# Nanobody design against ribose 5-phosphate isomerase B

A loop arginine, followed by a run of three threonines, marks this site on ribose 5-phosphate isomerase B. Helices and other loops complete the surface that the nanobody faces. All structures and effects on binding described here are predicted by computation, and none has been measured.

Target sequence: MIFLGSDHAGFELKESIKNYLKEKGINYLDMGTDSLKSVDYPDYALKVAEKVKADDDKNSFGILVCGTGIGMEIAANKINGIRAALAYDEYTAEVAKKHNNANVLTLGGRTTTPTEAIRYIDKFMSSGYEGGRHEDRISKIASMEKLKD

Starting nanobody: QVQLQESGGGLVQAGGSLRLSCATSTHLKKLYRVAWFRQAPGKEREFVAVLLVEKNKTDYANSVKNRFTISRDNAKNTVYLQMNSLKPEDTAVYYCAAEVEYSEGSQEASGFNWGQGTQVTVSS

Modelled complex:
């Protein structure tokens, strides 16, 4: 399952992503926003992050879109258990999964064309987490979440 | 607020060409992106083409790829849509939309600012 969210700056790119997922027969849930009217991106980062955390399918992930993807990355990473990664080329989309086991991908509507976004999503989906020494680093990240208390 | 004015629409025979213009009231450098959308009667508005200004990247809907070209003239603060090999299914009102880096007289980021649209009719 893919959980989608955007603010107003990411709305059109999110709609292009939805069209692609429909054409490929890939299941998704769109958490909003649903228009170009101004909204607060952290609200949608939270909605998607909570869905990703609650889902039993280990292959489920979120896609969050704002102007640059940076705000969504920051906001989503405040939610314990979320590893959000900004993709800005095919390599970063690939290693977001392979090395970082990201469960949320973020994209920028002002910096990424629809064709590029589709390529990044495909690369992310086709990549497998490599584990091994990467897990040691991810475990340290998970431990940092406890320090916030 | 950025003002957008489309022009260049009209009636053309299938296989023909038109060039749409979108004149902006501000320098193109102040825009994050400029896009063309179209809406046919009884249908939802659909994406046609986009120019990401800072990255100088362009992209197109599959239905118009290799027939339409988005371009710009910075000196004239104008974005163009060159439409070649037109088909009757290209008949629609075409809208220019721009996202400004900042609105004149505003400190808030906003969504797209829209023009009024220009009619393109392609006869068979």
């Amino acid at each position: 399952m893919i959980f989608l969210g955007s603010d107003h700056a990411g709305f059109e790119l999110k709609e292009s992503i939805k069209n692609y997922l429909k054409e490929k027969g890939i299941n998704y849930l769109d958490m909003g926003t649903d228009s170009l009217k101004s909204v607060d991106y952290p609200d949608y980062a939270l909605k998607v992050a909570e869905k990703v955390k609650a889902d039993d399918d280990k292959n489920s992930f979120g896609i969050l879109v704002c102007g640059t993807g940076i705000g969504m990355e920051i906001a989503a990473n405040k939610i314990n258990g979320i590893r959000a990664a900004l993709a800005y080329d095919e390599y970063t989309a690939e290693v977001a999964k392979k090395h970082n086991n990201a469960n949320v991908l973020t994209l920028g509507g002002r910096t990424t064309t629809p064709t590029e976004a589709i390529r990044y999503i495909d690369k992310f989906m086709s990549s497998g987490y490599e584990g091994g020494r990467h897990e040691d680093r991810i475990s340290k990240i998970a431990s940092m979440e406890k320090l916030k208390d | 607020q950025v003002q957008l004015q489309e022009s260049g629409g009209g009636l053309v025979q299938a296989g023909g060409s038109l060039r749409l213009s979108c004149a902006t009231s501000t320098h193109l450098k102040k825009l994050y992106r400029v896009a063309w959308f179209r809406q046919a009667p009884g249908k939802e508005r659909e994406f046609v083409a986009v120019l990401l200004v800072e990255k100088n990247k362009t992209d197109y809907a599959n239905s118009v790829k290799n027939r339409f070209t988005i371009s710009r003239d910075n000196a004239k603060n104008t974005v163009y849509l060159q439409m070649n090999s037109l088909k009757p299914e290209d008949t629609a009102v075409y809208y220019c939309a721009a996202e400004v880096e900042y609105s004149e007289g505003s400190q808030e980021a906003s969504g797209f600012n829209w023009g009024q649209g220009t009619q393109v009719t392609v006869s068979s």

Numbering is sequential along each chain and follows no antibody scheme. At the start, target Arg110 forms a salt bridge with binder Glu99 and lies against binder Tyr32, Arg33 and Leu52. The binder's CDR2 covers the target's threonine run, while its framework touches target Glu12, Leu36 and Pro114. Every swap is in the binder, and each variant is built from and compared with the best design so far.

1. Asp59→Ser + Ser110→Phe makes predicted binding much weaker. In CDR2, Asp59 rests on target Thr113 and Pro114 and hydrogen-bonds to the side chain and backbone of Thr115. In CDR3, Ser110 only grazes target His8. The variant has no reliable pose, so lost hydrogen bonds and added bulk both remain possible causes.

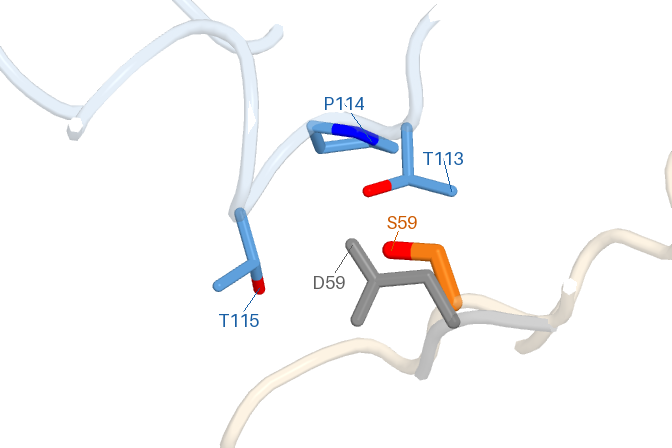
Asp59→Ser laid onto the earlier pose near target Thr113, Pro114 and Thr115, with the old side chain gray, the new one orange and target residues blue. Here and below, any dashes link polar atoms that lie close in one sampled model; a bond that most other predictions lack is treated as absent in the text.

2. Leu52→Lys + Val100→Leu gives a far poorer predicted binder. Leu52 lies along target residues 110 to 113, whereas Val100 in CDR3 has no lasting contact. The variant cannot be placed with confidence. With binder Arg33 already near target Arg110, another positive charge may be unwelcome, though the CDR3 swap could also be responsible.

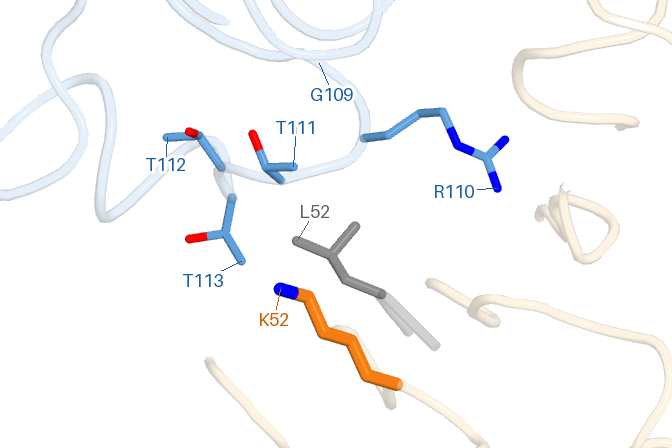
Leu52→Lys beside the target loop from Gly109 to Thr113.

3. With Leu52→Asn + Lys55→Arg + Glu104→Asp, the modelled interaction gets much weaker. Beforehand, Leu52 and Lys55 both touch target Thr111, and Glu104 makes no stable contact. Polar asparagine may fail to replace leucine's packing, but no dependable pose emerges to show it. The starting design stays in place.

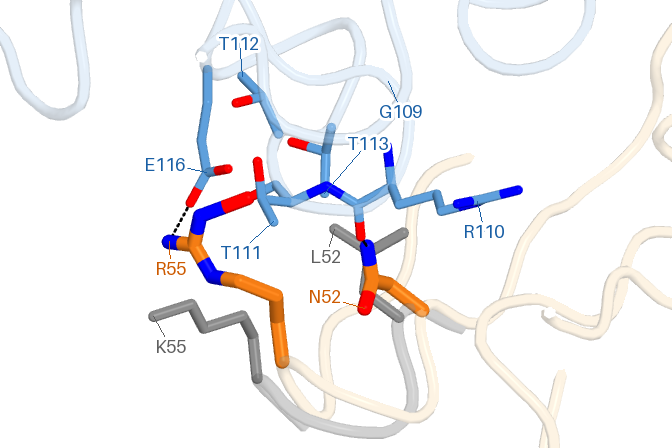
Leu52→Asn + Lys55→Arg with target Gly109 to Thr113 and Glu116.

4. Lys29→Ser + Arg33→Trp + Leu52→Lys makes predicted binding stronger, and all three swaps are carried forward. In CDR1, Trp33 keeps the arginine's hydrogen bond to the backbone of target Ala9, leans on Glu12 and removes a positive charge from beside Arg110. Binder Lys52 forms a salt bridge with target Glu12 and hydrogen-bonds to the backbones of Gly109 and Thr112. Binder position 29 has no lasting contact in either form. The pose shifts: framework Glu44 pairs with target Lys22 and framework Phe37 reaches target Glu15, while binder Lys57 loses its hydrogen bond to target Thr111. The contrast with variant 2 suggests that Lys52 suits the site once Arg33 is gone, although no swap is tested alone.

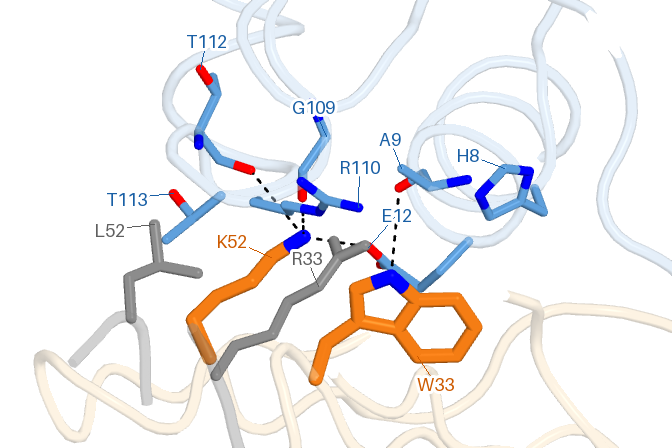
Leu52→Lys + Arg33→Trp among target residues including Ala9, Glu12, Gly109, Arg110 and Thr112.

5. Lys52→Tyr + Asp59→Gln is a much poorer predicted binder. It removes both the amine that pairs with target Glu12 and the carboxylate that bonds to target Thr115. No trustworthy pose results, and either loss could account for that.

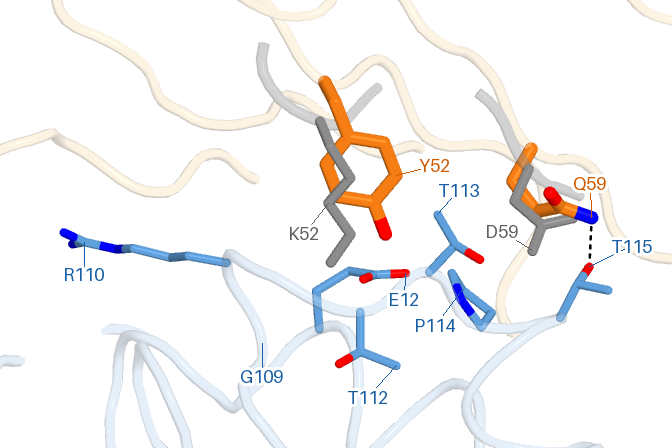
Lys52→Tyr + Asp59→Gln near target Glu12, Gly109 and Thr112 to Thr115.

6. Lys52→Tyr + Ser110→Gln also leaves predicted binding far weaker. In the best design so far, binder Ser110 hydrogen-bonds to target Ser38, but the variant has no settled pose to compare. Binder Asp59 is intact this time, so suspicion falls on the shared tyrosine, which is bulky and cannot supply lysine's charge.

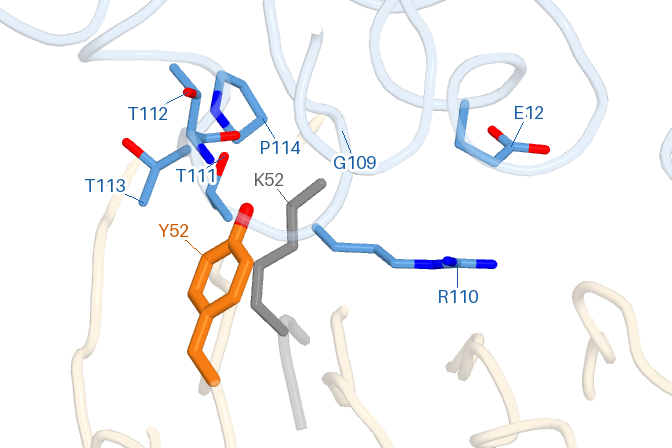
Lys52→Tyr with target Glu12 and Gly109 to Pro114.

7. Lys55→Arg + Phe112→Val is a better predicted binder and becomes the best design so far. In the shifted pose, Lys55 has no persistent contact, whereas Arg55 lies against target Thr111, hydrogen-bonds to its backbone and forms a salt bridge with target Glu116. In CDR3, Val112 retains the phenylalanine's contacts with target His8, Phe11 and Ser35 but gives up Leu36. Framework Trp114 also leaves target Leu36 and gains a hydrogen bond to Ser35. Arginine's reach and multiple donors plausibly explain the gain, though valine may contribute.

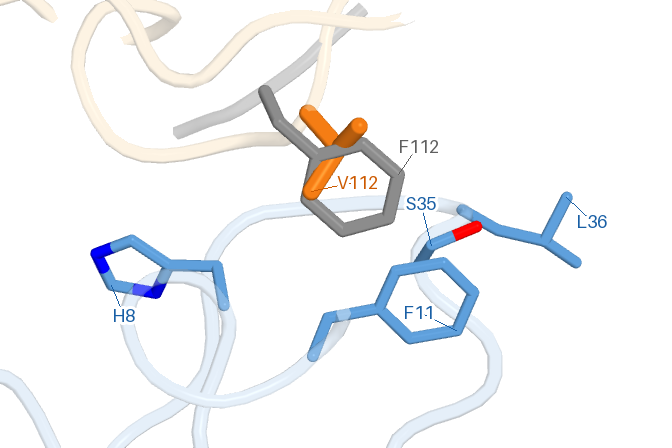
Phe112→Val beside target His8, Phe11, Ser35 and Leu36.

8. After Lys52→Asn + Lys57→Ser, the modelled interaction is much weaker. Asn52 hydrogen-bonds to the backbone of target Arg110, but the salt bridge to Glu12 and the bonds to Gly109 and Thr112 are gone. Binder position 57 only brushes target Thr113 either way, so the shorter, neutral side chain at 52 is the likelier cause.

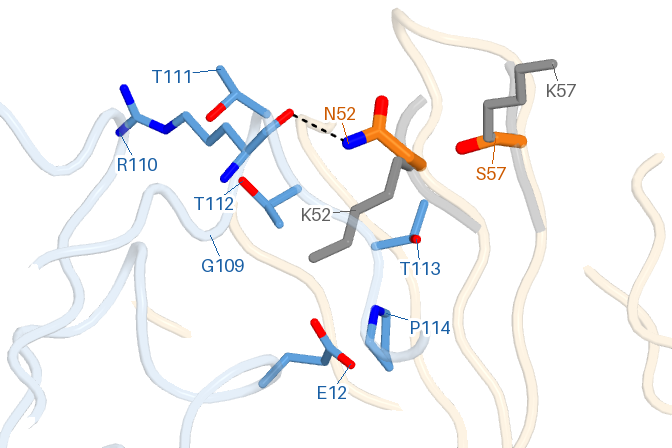
Lys52→Asn + Lys57→Ser near target Glu12 and Gly109 to Pro114.

9. Tyr32→Asp + Lys52→Asn weakens predicted binding sharply. Tyr32 in CDR1 normally rests against target Arg110. An aspartate might in principle pair with that arginine, but no convincing pose is found. Losing the ring may compound the loss of binder Lys52.

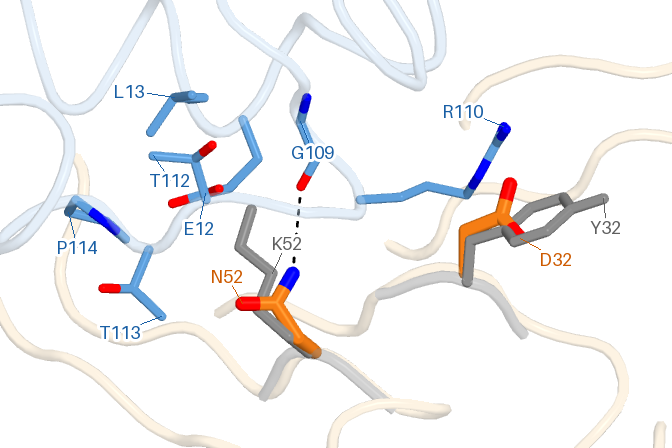
Tyr32→Asp + Lys52→Asn with target residues including Glu12, Gly109, Arg110 and Thr112.

10. Arg55→Gln + Asp59→Ala yields a poorer predicted binder. Gln55 bonds to the backbone of target Arg110, giving up Thr111 and the salt bridge to Glu116. Binder Ala59 still touches target Pro114 but loses the hydrogen bonds to Thr113 and Thr115. Both swaps remove charged side chains with specific partners, and they may share the cost.

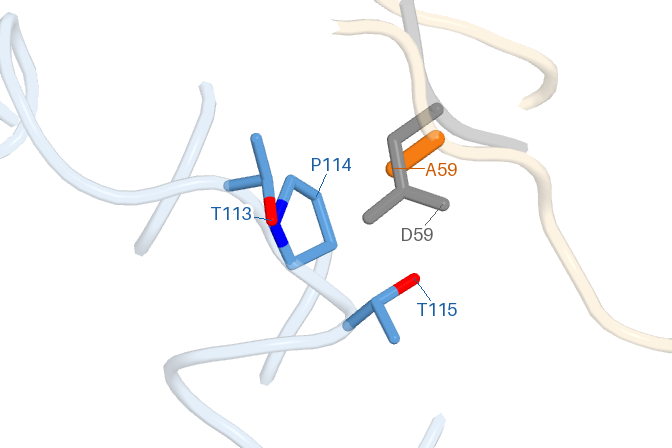
Asp59→Ala against target Thr113, Pro114 and Thr115.

11. With Trp33→Tyr + Glu104→Asp + Gln107→Asp, predicted binding is much weaker. Tyr33 still meets target Glu12 but lacks tryptophan's hydrogen bond to the Ala9 backbone. Binder Phe47 loses its packing against target Glu12, as does binder Arg55 against target Thr111. Neither CDR3 position holds a contact before or after, which points toward the lost indole, though an indirect effect of the aspartates remains possible.

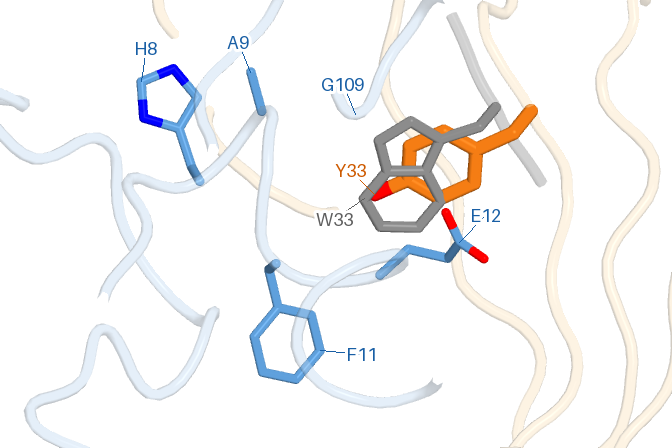
Trp33→Tyr near target His8, Ala9, Phe11, Glu12 and Gly109.

12. Glu99→Ser + Ser110→Ala makes the modelled interaction weaker. Glu99 in CDR3 lies against target His8 and Ala9 and pairs with Arg110, whereas Ser99 only bonds to the backbone of target His8. Binder Ala110 trades packing on that histidine for a backbone hydrogen bond. Binder Glu54 takes up a salt bridge with target Arg110, but binder Phe47 and Asn62 lose hydrogen bonds to target Asn19 and Glu23, respectively. The new contacts apparently do not repay the losses.

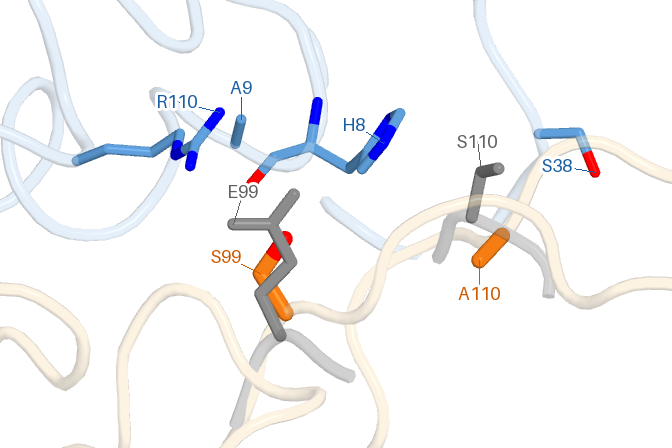
Glu99→Ser + Ser110→Ala with target His8, Ala9, Ser38 and Arg110.

13. Lys52→Ser + Arg55→Lys + Lys57→Ser is a far poorer predicted binder. The swaps replace the CDR2 partners of target Glu12 and Glu116, and no reliable pose remains. Serine is probably too short, as well as uncharged, to link target Glu12 to the threonine loop as lysine does.

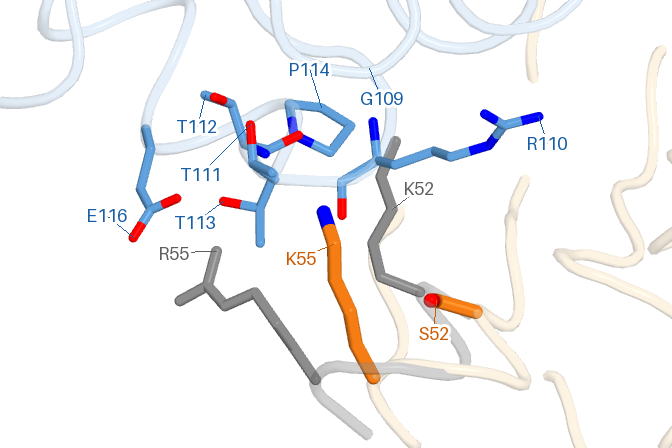
Lys52→Ser + Arg55→Lys beside target Gly109 to Pro114 and Glu116.

14. Tyr32→Leu + Val50→Ala greatly weakens predicted binding. Tyr32 contacts target Arg110, and Val50 in CDR2 sits against target Glu12 and Pro114. Both replacements are smaller and may leave gaps, but the pose is too uncertain to tell which matters.

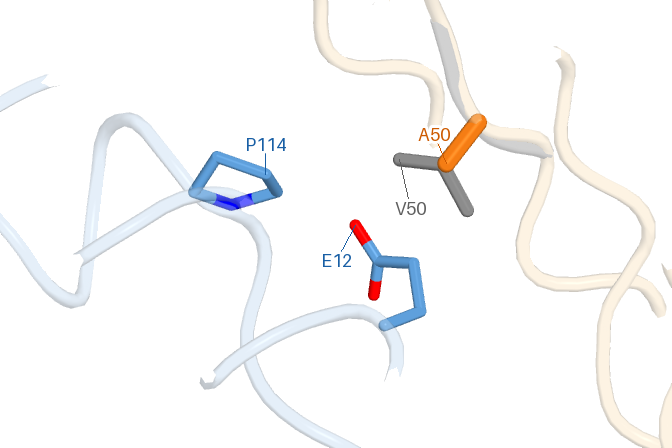
Val50→Ala laid onto the earlier pose, with target Glu12 and Pro114.

15. Lys57→Val + Ser103→Asp makes the modelled interaction stronger, and both swaps are kept. Val57, like the lysine, only skims target Thr113, and position 103 in CDR3 has no stable contact in either form. Binder Arg55 loses its packing against target Thr111. The contacts do not explain this gain.

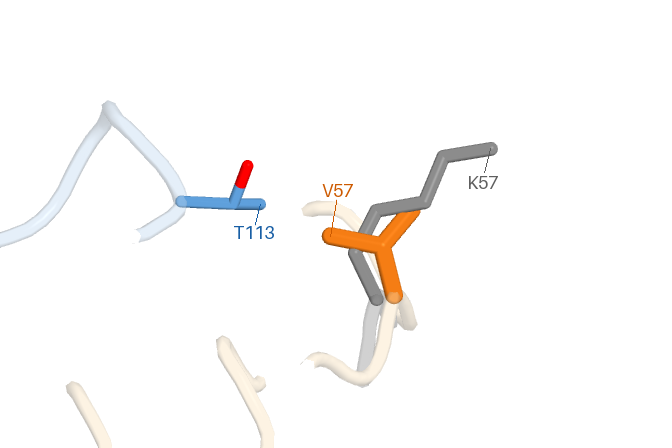
Lys57→Val next to target Thr113.

The best design overall is variant 15, a far better predicted binder than the start, with a confidently modelled interface. It carries Lys29→Ser + Arg33→Trp + Leu52→Lys + Lys55→Arg + Lys57→Val + Ser103→Asp + Phe112→Val.

Final nanobody: QVQLQESGGGLVQAGGSLRLSCATSTHLSKLYWVAWFRQAPGKEREFVAVLKVERNVTDYANSVKNRFTISRDNAKNTVYLQMNSLKPEDTAVYYCAAEVEYDEGSQEASGVNWGQGTQVTVSS

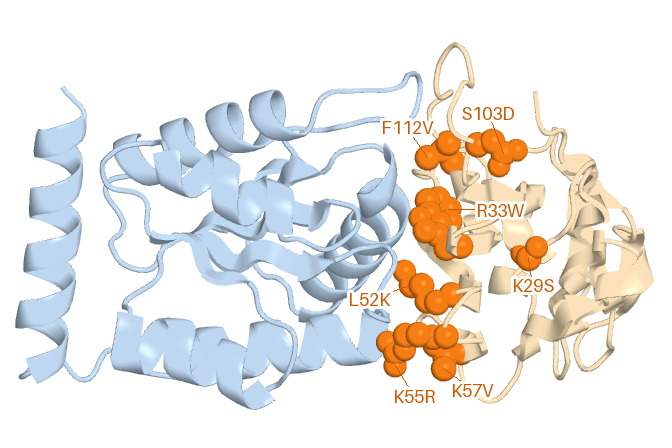
The final complex, with the target pale blue, the binder pale orange and side chains that differ from the start as orange spheres.

The predictions favor a binder whose CDR2 meets the threonine loop and its flanking helices with charged, hydrogen-bonding side chains. That means lysine at 52 for target Glu12 and the loop backbone, arginine at 55 for target Thr111 and Glu116, and aspartate at 59 for target Thr113 and Thr115. They also favor tryptophan at 33 against target Ala9 and Glu12, with tyrosine at 32 and glutamate at 99 holding target Arg110. Binder Phe37, Phe47, Val50, Val112 and Trp114 supply nonpolar packing around target Phe11, Glu12 and Pro114.

The predictions disfavor neutral replacements for binder Lys52, loss of the acids at 59 and 99, and smaller side chains at 32, 33 and 50. Keeping Arg33 alongside Lys52 may also be unfavorable. Because every variant combines swaps, each preference at a single position remains an inference.